# Designing a minibinder against an antirestriction protein

Target, antirestriction protein: MNNKFTIRVYVVDLAAYSNGLLRGEWITLPTTKEELGEVLRFTTNGGENDYAIHGYEAPFAIGEYTSLTKLNDIMEVLSNKFEGVDHDIIQALADKLDNNEELVDVEYIVYYADDLIDLGYELVESNGLDIPHDVESYFDYEWYARDMVLNGNFVEGNGFYVEIIG

Starting minibinder: NEDDLPPVRLENNPGDLEIKRGDVNYYFRYDPERGVFIAFEKDGDEWEEVDEYTAEELMDEFPLPPSVIRFIREISGLQ

Co-folded model of the target and the binder:
Amino acid sequence: MNNKFTIRVYVVDLAAYSNGLLRGEWITLPTTKEELGEVLRFTTNGGENDYAIHGYEAPFAIGEYTSLTKLNDIMEVLSNKFEGVDHDIIQALADKLDNNEELVDVEYIVYYADDLIDLGYELVESNGLDIPHDVESYFDYEWYARDMVLNGNFVEGNGFYVEIIG
Amino acid sequence: NEDDLPPVRLENNPGDLEIKRGDVNYYFRYDPERGVFIAFEKDGDEWEEVDEYTAEELMDEFPLPPSVIRFIREISGLQ
């Protein structure tokens, strides 16, 4: 299944909220300039009021006063970057990075492995490590993987590991 | 002559909710005596009463963030 990376934010009219009236809607990002404009007109009462983000569904935290237009621009980039990428991988990257906007620039490798032993085999292959056949049975794939994970920039997920390389 | 009354206009703000879902604007007003939110839908330039929701039905029918859920609970007197 090809997944498009999107987020949802709940946008409210801040002045209405301060007066005890909730006026808001969910919007999915990225979206068109036309739809964004309609959301802003609704949640700012035609530009008379400020808006706020009062809820979200995203792999990273979104601030209450985040610019919706800037967030939409970021999401256009991220949606293209993570086209077809499993949400669990995106979540793992988002959890590891100190700044969720670092997702724009991150470079990474995914290793599909259920445990450190399987990761060890994957890393030996990926790194081109040449283990002579007559000593292969003594090689500790689990310890090799554990050492790489402890000294490297890895994130473990369910059935995968992600290495951040840039 | 009651058939000639002006269309419904919603001007009371405290404790009301206006929620847009797709292209439809819904307006809700809590009736504490009946324990329901009266739902209005926009028909042209006017609001038409279309349904009633308990707070729990409203929160189930409309996927809303925790802050809005809390707002609904406070207005309806739920925990």

None of these binders was made or tested, so every structure and binding effect described here is a prediction.

## The first strand and its neighbours

Trial 1 changed the binder's glutamate 18 to methionine and phenylalanine 71 to histidine. Modelled with the target, this variant appeared to be a far weaker binder than the starting design, which was kept. In the first strand, Glu18 had made backbone hydrogen bonds with target Leu22 and Gly24 while resting against Arg23 and Phe42. In the third helix, Phe71 had covered target Gly20, Leu21 and Leu22. The variant could not be placed reliably. A polar histidine may have suited that greasy patch poorly, though either replacement could have been responsible.

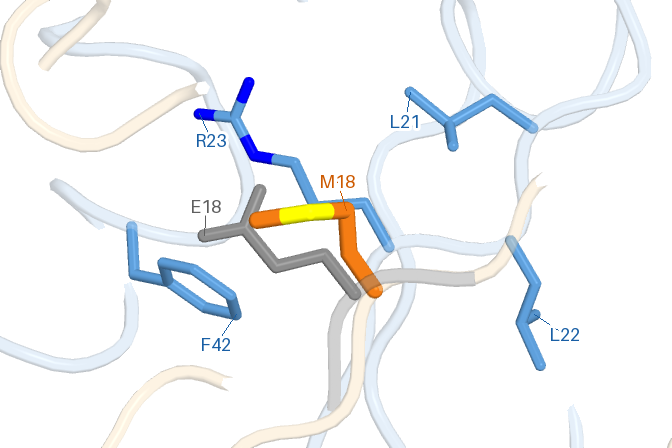
Glutamate 18 to methionine near target Leu22, Arg23 and Phe42, with the old side chain gray, the new one orange and target residues blue. In every panel, a dashed line is a polar contact in that particular model; the text follows the consensus of the predictions, so the two can differ.

Trial 2 changed glutamate 18 to isoleucine and lysine 20 to arginine. Think of the pair as a predicted upgrade to binding; it became the best design so far. Ile18 kept the glutamate's contacts. Like the lysine, Arg20 hydrogen-bonded backbone to backbone with target Gly24 and lay against Glu25 and Phe42. Elsewhere, binder Asp16 gained contact with target Leu21, Ile19 with Leu22, and the Ser67 backbone bonded to target Tyr17. Isoleucine favors strands and offers a hydrophobic surface to Phe42, so it may have steadied the pairing, but its contribution could not be separated from arginine's.

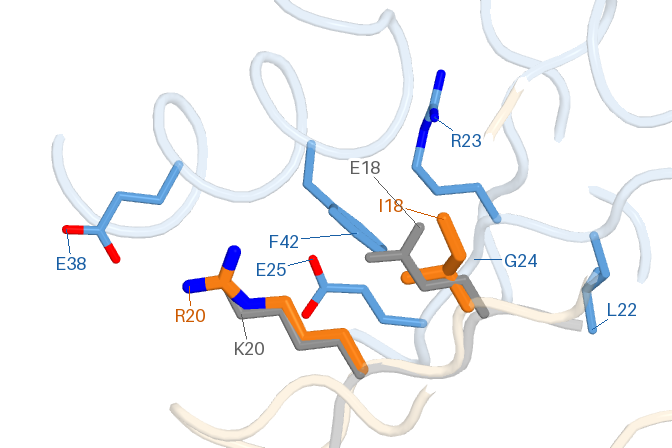
Glutamate 18 to isoleucine and lysine 20 to arginine beside target Leu22, Arg23, Gly24, Glu25 and Phe42.

Trial 3 changed glutamate 11 to tryptophan, leucine 17 to valine and asparagine 25 to valine. Predicted binding went down sharply, and the replacements were dropped. Binder Leu17, in the first strand, had nestled against target Leu22. Glu11, in the first helix, had no consistent contact, and Asn25, in the second strand, only grazed target Phe42. No dependable complex emerged. The shorter valine at 17 perhaps left a gap beside Leu22.

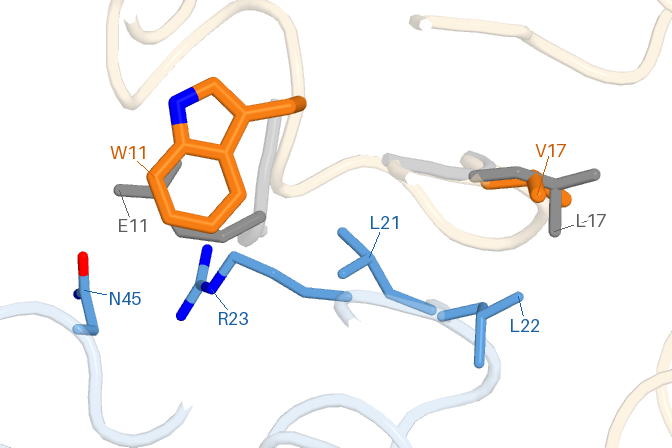
Glutamate 11 to tryptophan and leucine 17 to valine, overlaid on the earlier pose near target Leu21, Leu22 and Arg23.

## The loop before the third helix

Trial 4 changed leucine 64 to tryptophan, proline 65 to phenylalanine and phenylalanine 71 to valine. Judged against the best design so far, the predicted effect was a large reduction in binding, and none was retained. Binder Leu64 had leaned on target Tyr10, and Pro65 on Tyr10, Trp26 and Gly55. Phe71 by now reached target Tyr17 as well. The variant's position was uncertain. Large rings may have crowded the loop, while removing proline would have loosened it and valine offered less cover at 71.

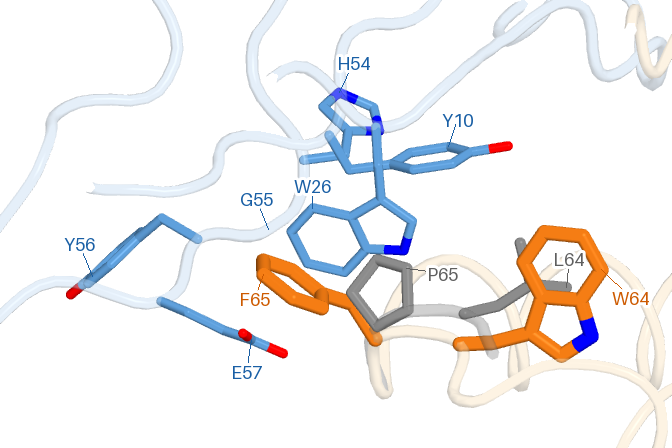
Leucine 64 to tryptophan and proline 65 to phenylalanine, overlaid on the earlier pose near target Tyr10, Trp26, His54 and Gly55.

Trial 5 changed proline 63 to aspartate and serine 76 to alanine. The modelled variant was seemingly a stronger binder and became the best design so far. Pro63 had offered only a backbone hydrogen bond to target Trp26. Asp63 kept it and added a salt bridge to target Arg8, despite sitting near the like-charged Glu57. Position 76 had no lasting target contact before or after. The salt bridge was a plausible source of the gain, although alanine may also have stabilized the third helix.

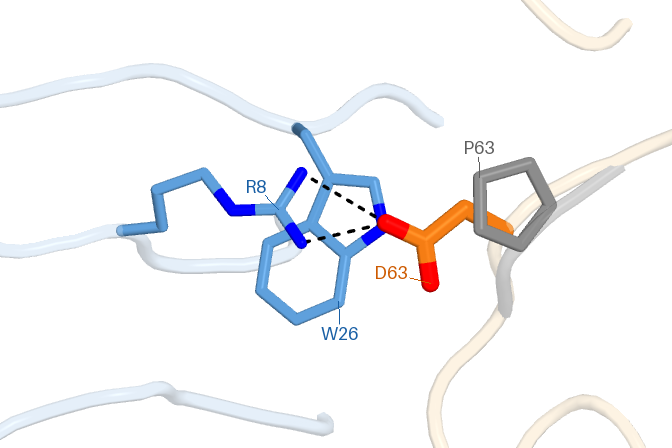
Proline 63 to aspartate beside target Arg8 and Trp26.

## The first helix and the patch around target Leu22

Trial 6 changed glutamate 11 to lysine and asparagine 25 to valine. Think of these as a major predicted downgrade to binding; both were discarded. In the best design so far, binder Glu11 now lay against target Arg23 and formed a salt bridge with it, while Asn25 still only brushed Phe42. The variant had no trustworthy placement. Lysine could have turned attraction into repulsion, but valine 25, shared with trial 3, was also a suspect.

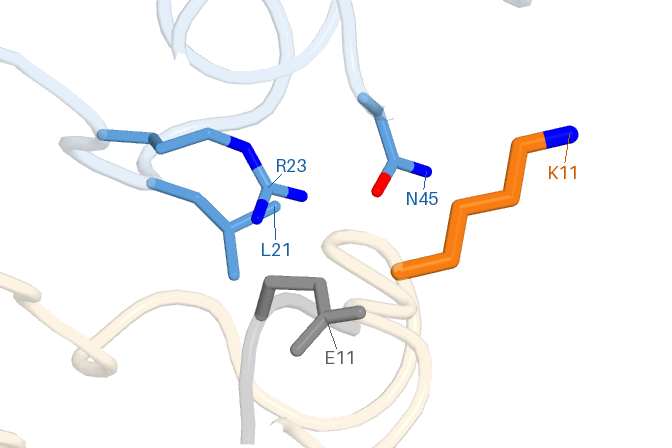
Glutamate 11 to lysine, overlaid on the earlier pose near target Leu21, Arg23 and Asn45.

Trial 7 changed glutamate 11 to proline, isoleucine 19 to valine and phenylalanine 71 to tryptophan. Predicted binding fell steeply, leaving the best design so far unchanged. The old side chains had supplied the bridge to target Arg23, contact with Leu22 and cover over the patch from Tyr17 to Leu22, respectively. No clear binding arrangement was found. Proline can disrupt a helix, valine has less reach, and tryptophan may have been too bulky, so several causes were possible.

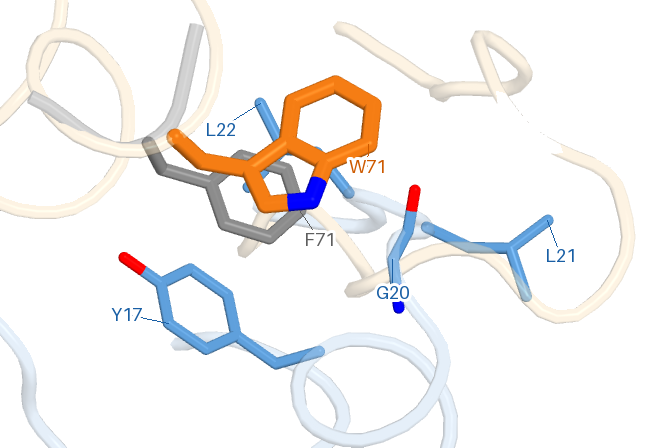
Phenylalanine 71 to tryptophan, overlaid on the earlier pose near target Tyr17, Gly20, Leu21 and Leu22.

Trial 8 changed leucine 10 to tyrosine and phenylalanine 71 to valine. Against the best design so far, the computed effect on binding was a large loss, and neither was kept. Binder Leu10, in the first helix, had only skimmed target Leu21, whereas Phe71 had spanned Tyr17, Gly20, Leu21 and Leu22. The new complex was too uncertain to interpret. Valine probably could not replace the ring's broad surface, though tyrosine might also have disturbed the binder's fold.

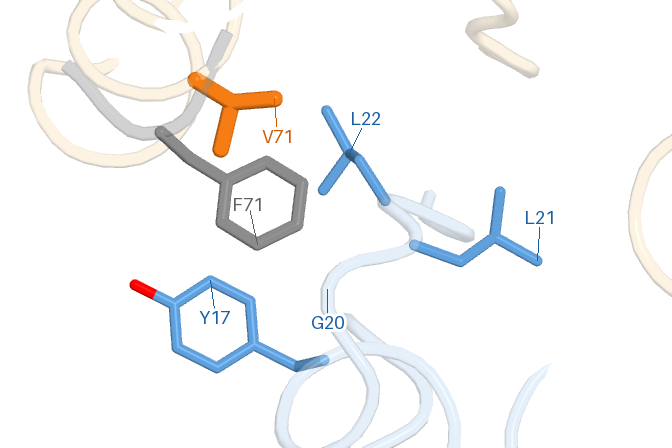
Phenylalanine 71 to valine near target Tyr17, Gly20, Leu21 and Leu22.

Trial 9 changed both glutamate 11 and leucine 17 to methionine. The modelled variant looked like a much weaker binder and was set aside. Glu11 had paired with target Arg23 and Leu17 had rested on Leu22, but the methionines' contacts could not be established. Methionine cannot form a salt bridge, and its flexible chain may have fitted against Leu22 less snugly than leucine.

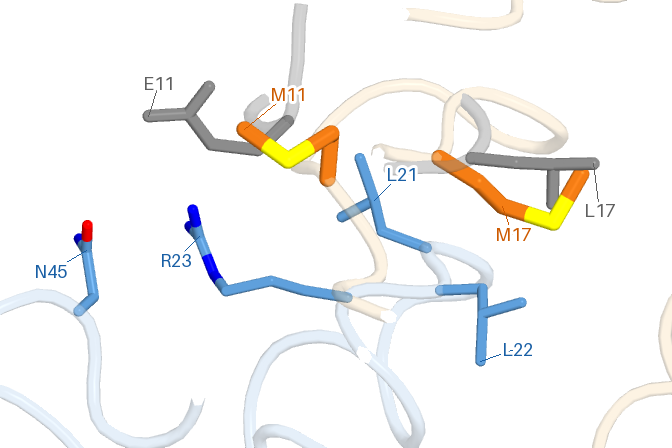
Glutamate 11 and leucine 17 to methionine, overlaid on the earlier pose near target Leu21, Leu22 and Arg23.

Trial 10 changed leucine 10 to tryptophan, arginine 20 to asparagine and proline 65 to isoleucine. These amounted to a severe predicted downgrade and were not carried forward. Leu10's contact had been marginal, but binder Arg20 had stretched along target Glu25 and Phe42, and Pro65 had fitted against Tyr10, Trp26 and Gly55. The variant found no convincing position. Losing arginine's length and proline's rigidity may have weakened separate parts of the interface at once.

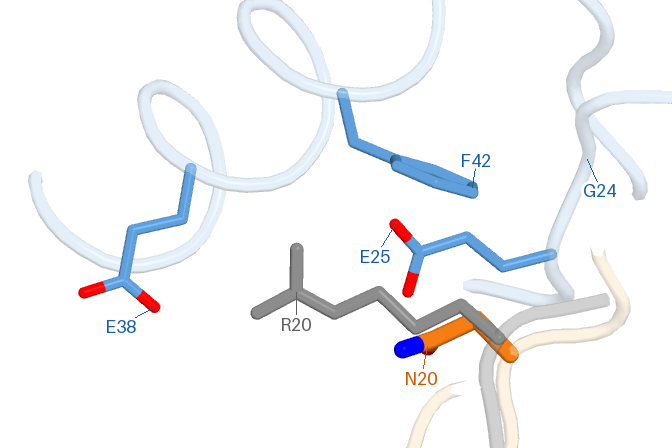
Arginine 20 to asparagine, overlaid on the earlier pose near target Gly24, Glu25 and Phe42.

Trial 11 changed glutamate 11 to tyrosine and asparagine 13 to alanine. Predicted binding dropped a long way, and both were rejected. Binder Tyr11 made no stable target contact, so the salt bridge to Arg23 was gone. In the following loop, Ala13 grazed target Leu21 just as asparagine had. The lost bridge was the visible difference, but asparagine could also have helped shape the loop.

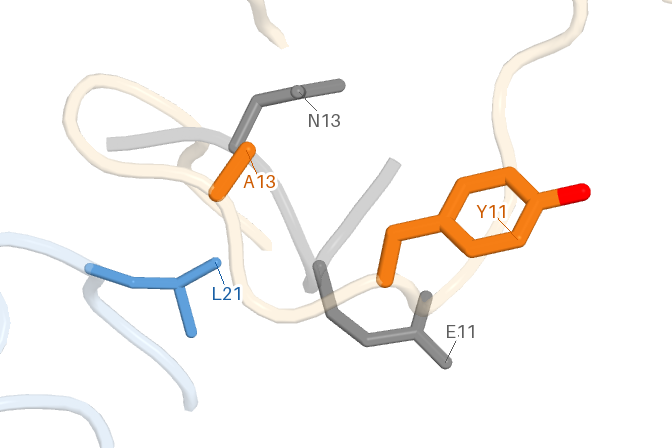
Glutamate 11 to tyrosine and asparagine 13 to alanine near target Leu21, with the old binder overlaid on the new pose.

## Positions away from the contact surface

Trial 12 changed leucine 5 to glutamate, arginine 21 to glutamate and tyrosine 30 to tryptophan. Judged against the best design so far, the predicted effect on binding was an improvement, and all three were carried forward. These binder positions, in the first helix, first strand and second strand respectively, had no persistent target contact before or after. Elsewhere, Asp63 came to rest against target Trp26. The contacts did not explain the gain well; an indirect effect on the fold was possible.

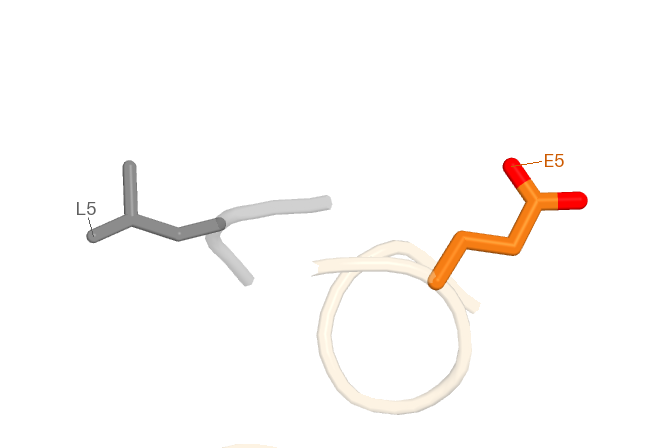
Leucine 5 to glutamate, with the old binder overlaid on the new pose and no target residue close enough to be drawn.

## Along the strand pairing and across to the loop

Trial 13 changed aspartate 16 to glutamate and isoleucine 19 to lysine. The modelled variant was seemingly a far weaker binder and went no further. Binder Asp16 had touched target Leu21 and made a backbone hydrogen bond with Leu22, against which Ile19 also sat. The complex could not be modelled with confidence. A charged lysine beside that leucine seemed the harsher change, though the longer glutamate could not be cleared.

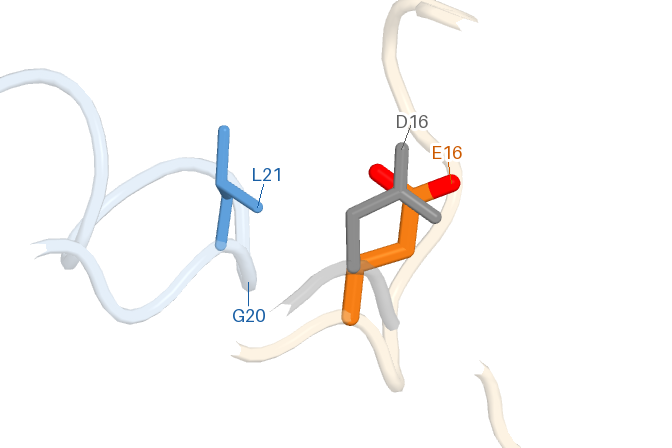
Aspartate 16 to glutamate near target Gly20 and Leu21.

Trial 14 changed asparagine 13 to glutamate and phenylalanine 71 to threonine. Think of this as a large predicted downgrade to binding; it was not adopted. Binder Glu13 kept the faint contact with target Leu21, but Thr71 merely brushed Tyr17, giving up Gly20, Leu21 and Leu22. Binder Ile18 gained contact with Leu21, while Ile19 lost Leu22 and Ser67 lost its bond to Tyr17. This suggested that the phenylalanine ring had helped seat its neighbours too.

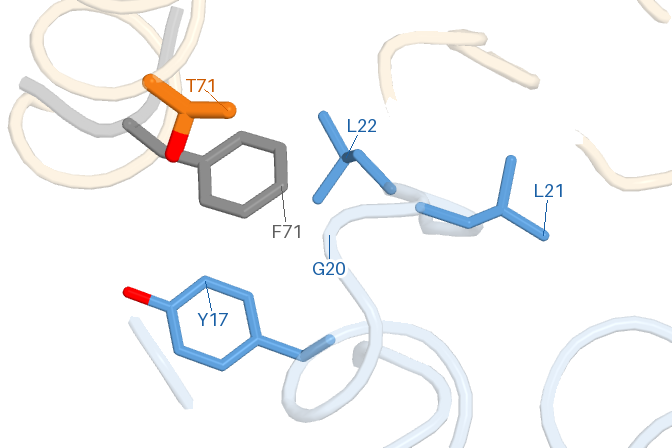
Phenylalanine 71 to threonine near target Tyr17, Gly20, Leu21 and Leu22.

Trial 15 changed aspartate 16 to methionine and arginine 20 to alanine. Predicted binding went down heavily, and the pair was dropped. Asp16 had lain against target Leu21, and binder Arg20 by now formed a salt bridge with target Glu25 besides resting on Phe42. No reliable pose resulted. Alanine could supply neither the charge nor the reach, which may have mattered alongside the change at 16.

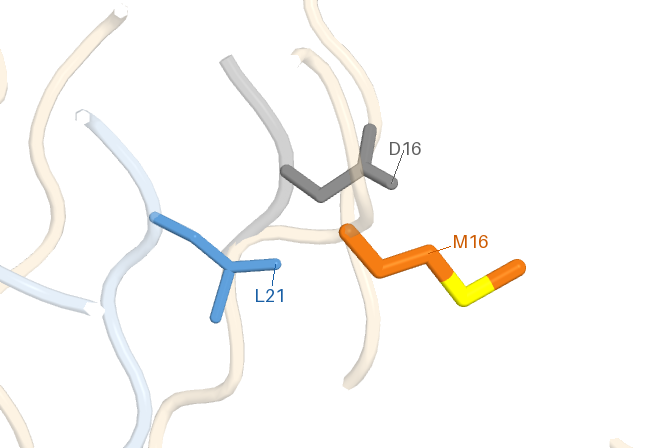
Aspartate 16 to methionine, overlaid on the earlier pose near target Leu21.

Trial 16 changed aspartate 16 to glutamate, asparagine 25 to histidine and aspartate 63 to lysine. The predicted effect was a large reduction in binding, so the best design so far stood. Binder Glu16 kept the aspartate's contacts, His25 sat more fully against target Phe42, and Pro65 gained contact with His54. Lys63 traded the salt bridge with target Arg8 for one with Glu57, keeping the backbone bond to Trp26 but no longer nestling against it. Placing a positive charge near Arg8 may have cost more than the new bridge returned, although the other replacements clouded that reading.

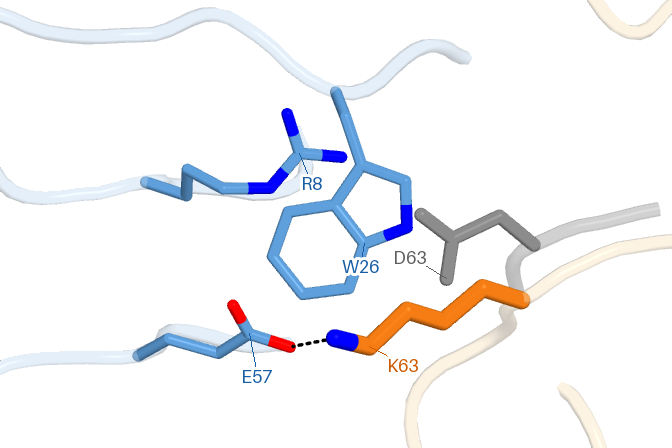
Aspartate 63 to lysine among target Arg8, Trp26 and Glu57.

Trial 17 changed isoleucines 18 and 19 to valine. The modelled variant appeared to bind far more weakly and was not kept. Val18 preserved the backbone bonds and the contacts with target Arg23 and Phe42. Val19 only grazed target Tyr10, Leu22 and Gly24, where isoleucine had sat firmly on Leu22. Binder Asp23 also came near the like-charged target Glu38. Each valine lacked just one carbon, suggesting that a close fit mattered even with the backbone pairing intact.

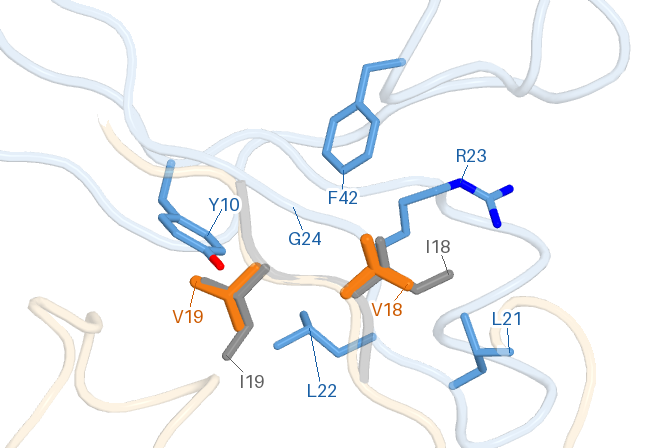
Isoleucines 18 and 19 to valine near target Tyr10, Leu22, Arg23, Gly24 and Phe42.

## The whole interface

The best design overall came from trial 12 and carried Glu5, Ile18, Arg20, Glu21, Trp30, Asp63 and Ala76. It was predicted to bind far better than the starting design, with a confidently modelled interface.

Final minibinder: NEDDEPPVRLENNPGDLIIREGDVNYYFRWDPERGVFIAFEKDGDEWEEVDEYTAEELMDEFDLPPSVIRFIREIAGLQ

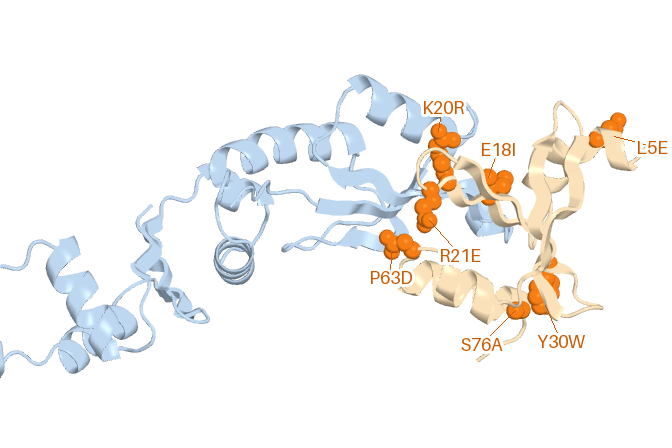
The whole final complex, with the target pale blue, the binder pale orange and side chains that differ from the start shown as orange spheres.

The predictions favored a binder whose residues 15, 16, 18 and 20 bonded backbone to backbone with target Gly20, Leu22 and Gly24. Along this stretch they favored a short aspartate at 16, full-sized hydrophobic side chains at Leu17, Ile18 and Ile19, and a long, positive Arg20 reaching target Glu25 and Phe42. Binder Val68 and Phe71 completed the cover over target Leu22, with Ser67 hydrogen-bonding to Tyr17 and His54. In the loop, the favored arrangement was an acidic Asp63 facing target Arg8, followed by Leu64 and a compact Pro65 against the aromatic surface of Tyr10 and Trp26.

The predictions argued against shrinking or charging the hydrophobic strand residues, shortening Arg20, enlarging the loop residues at 64 and 65, reversing the charge at 63, or replacing Phe71 with anything tried here. They also favored keeping Glu11, although its bridge to target Arg23 was not a steady feature of the final model. Because every trial combined replacements, these preferences remained inferences about individual positions.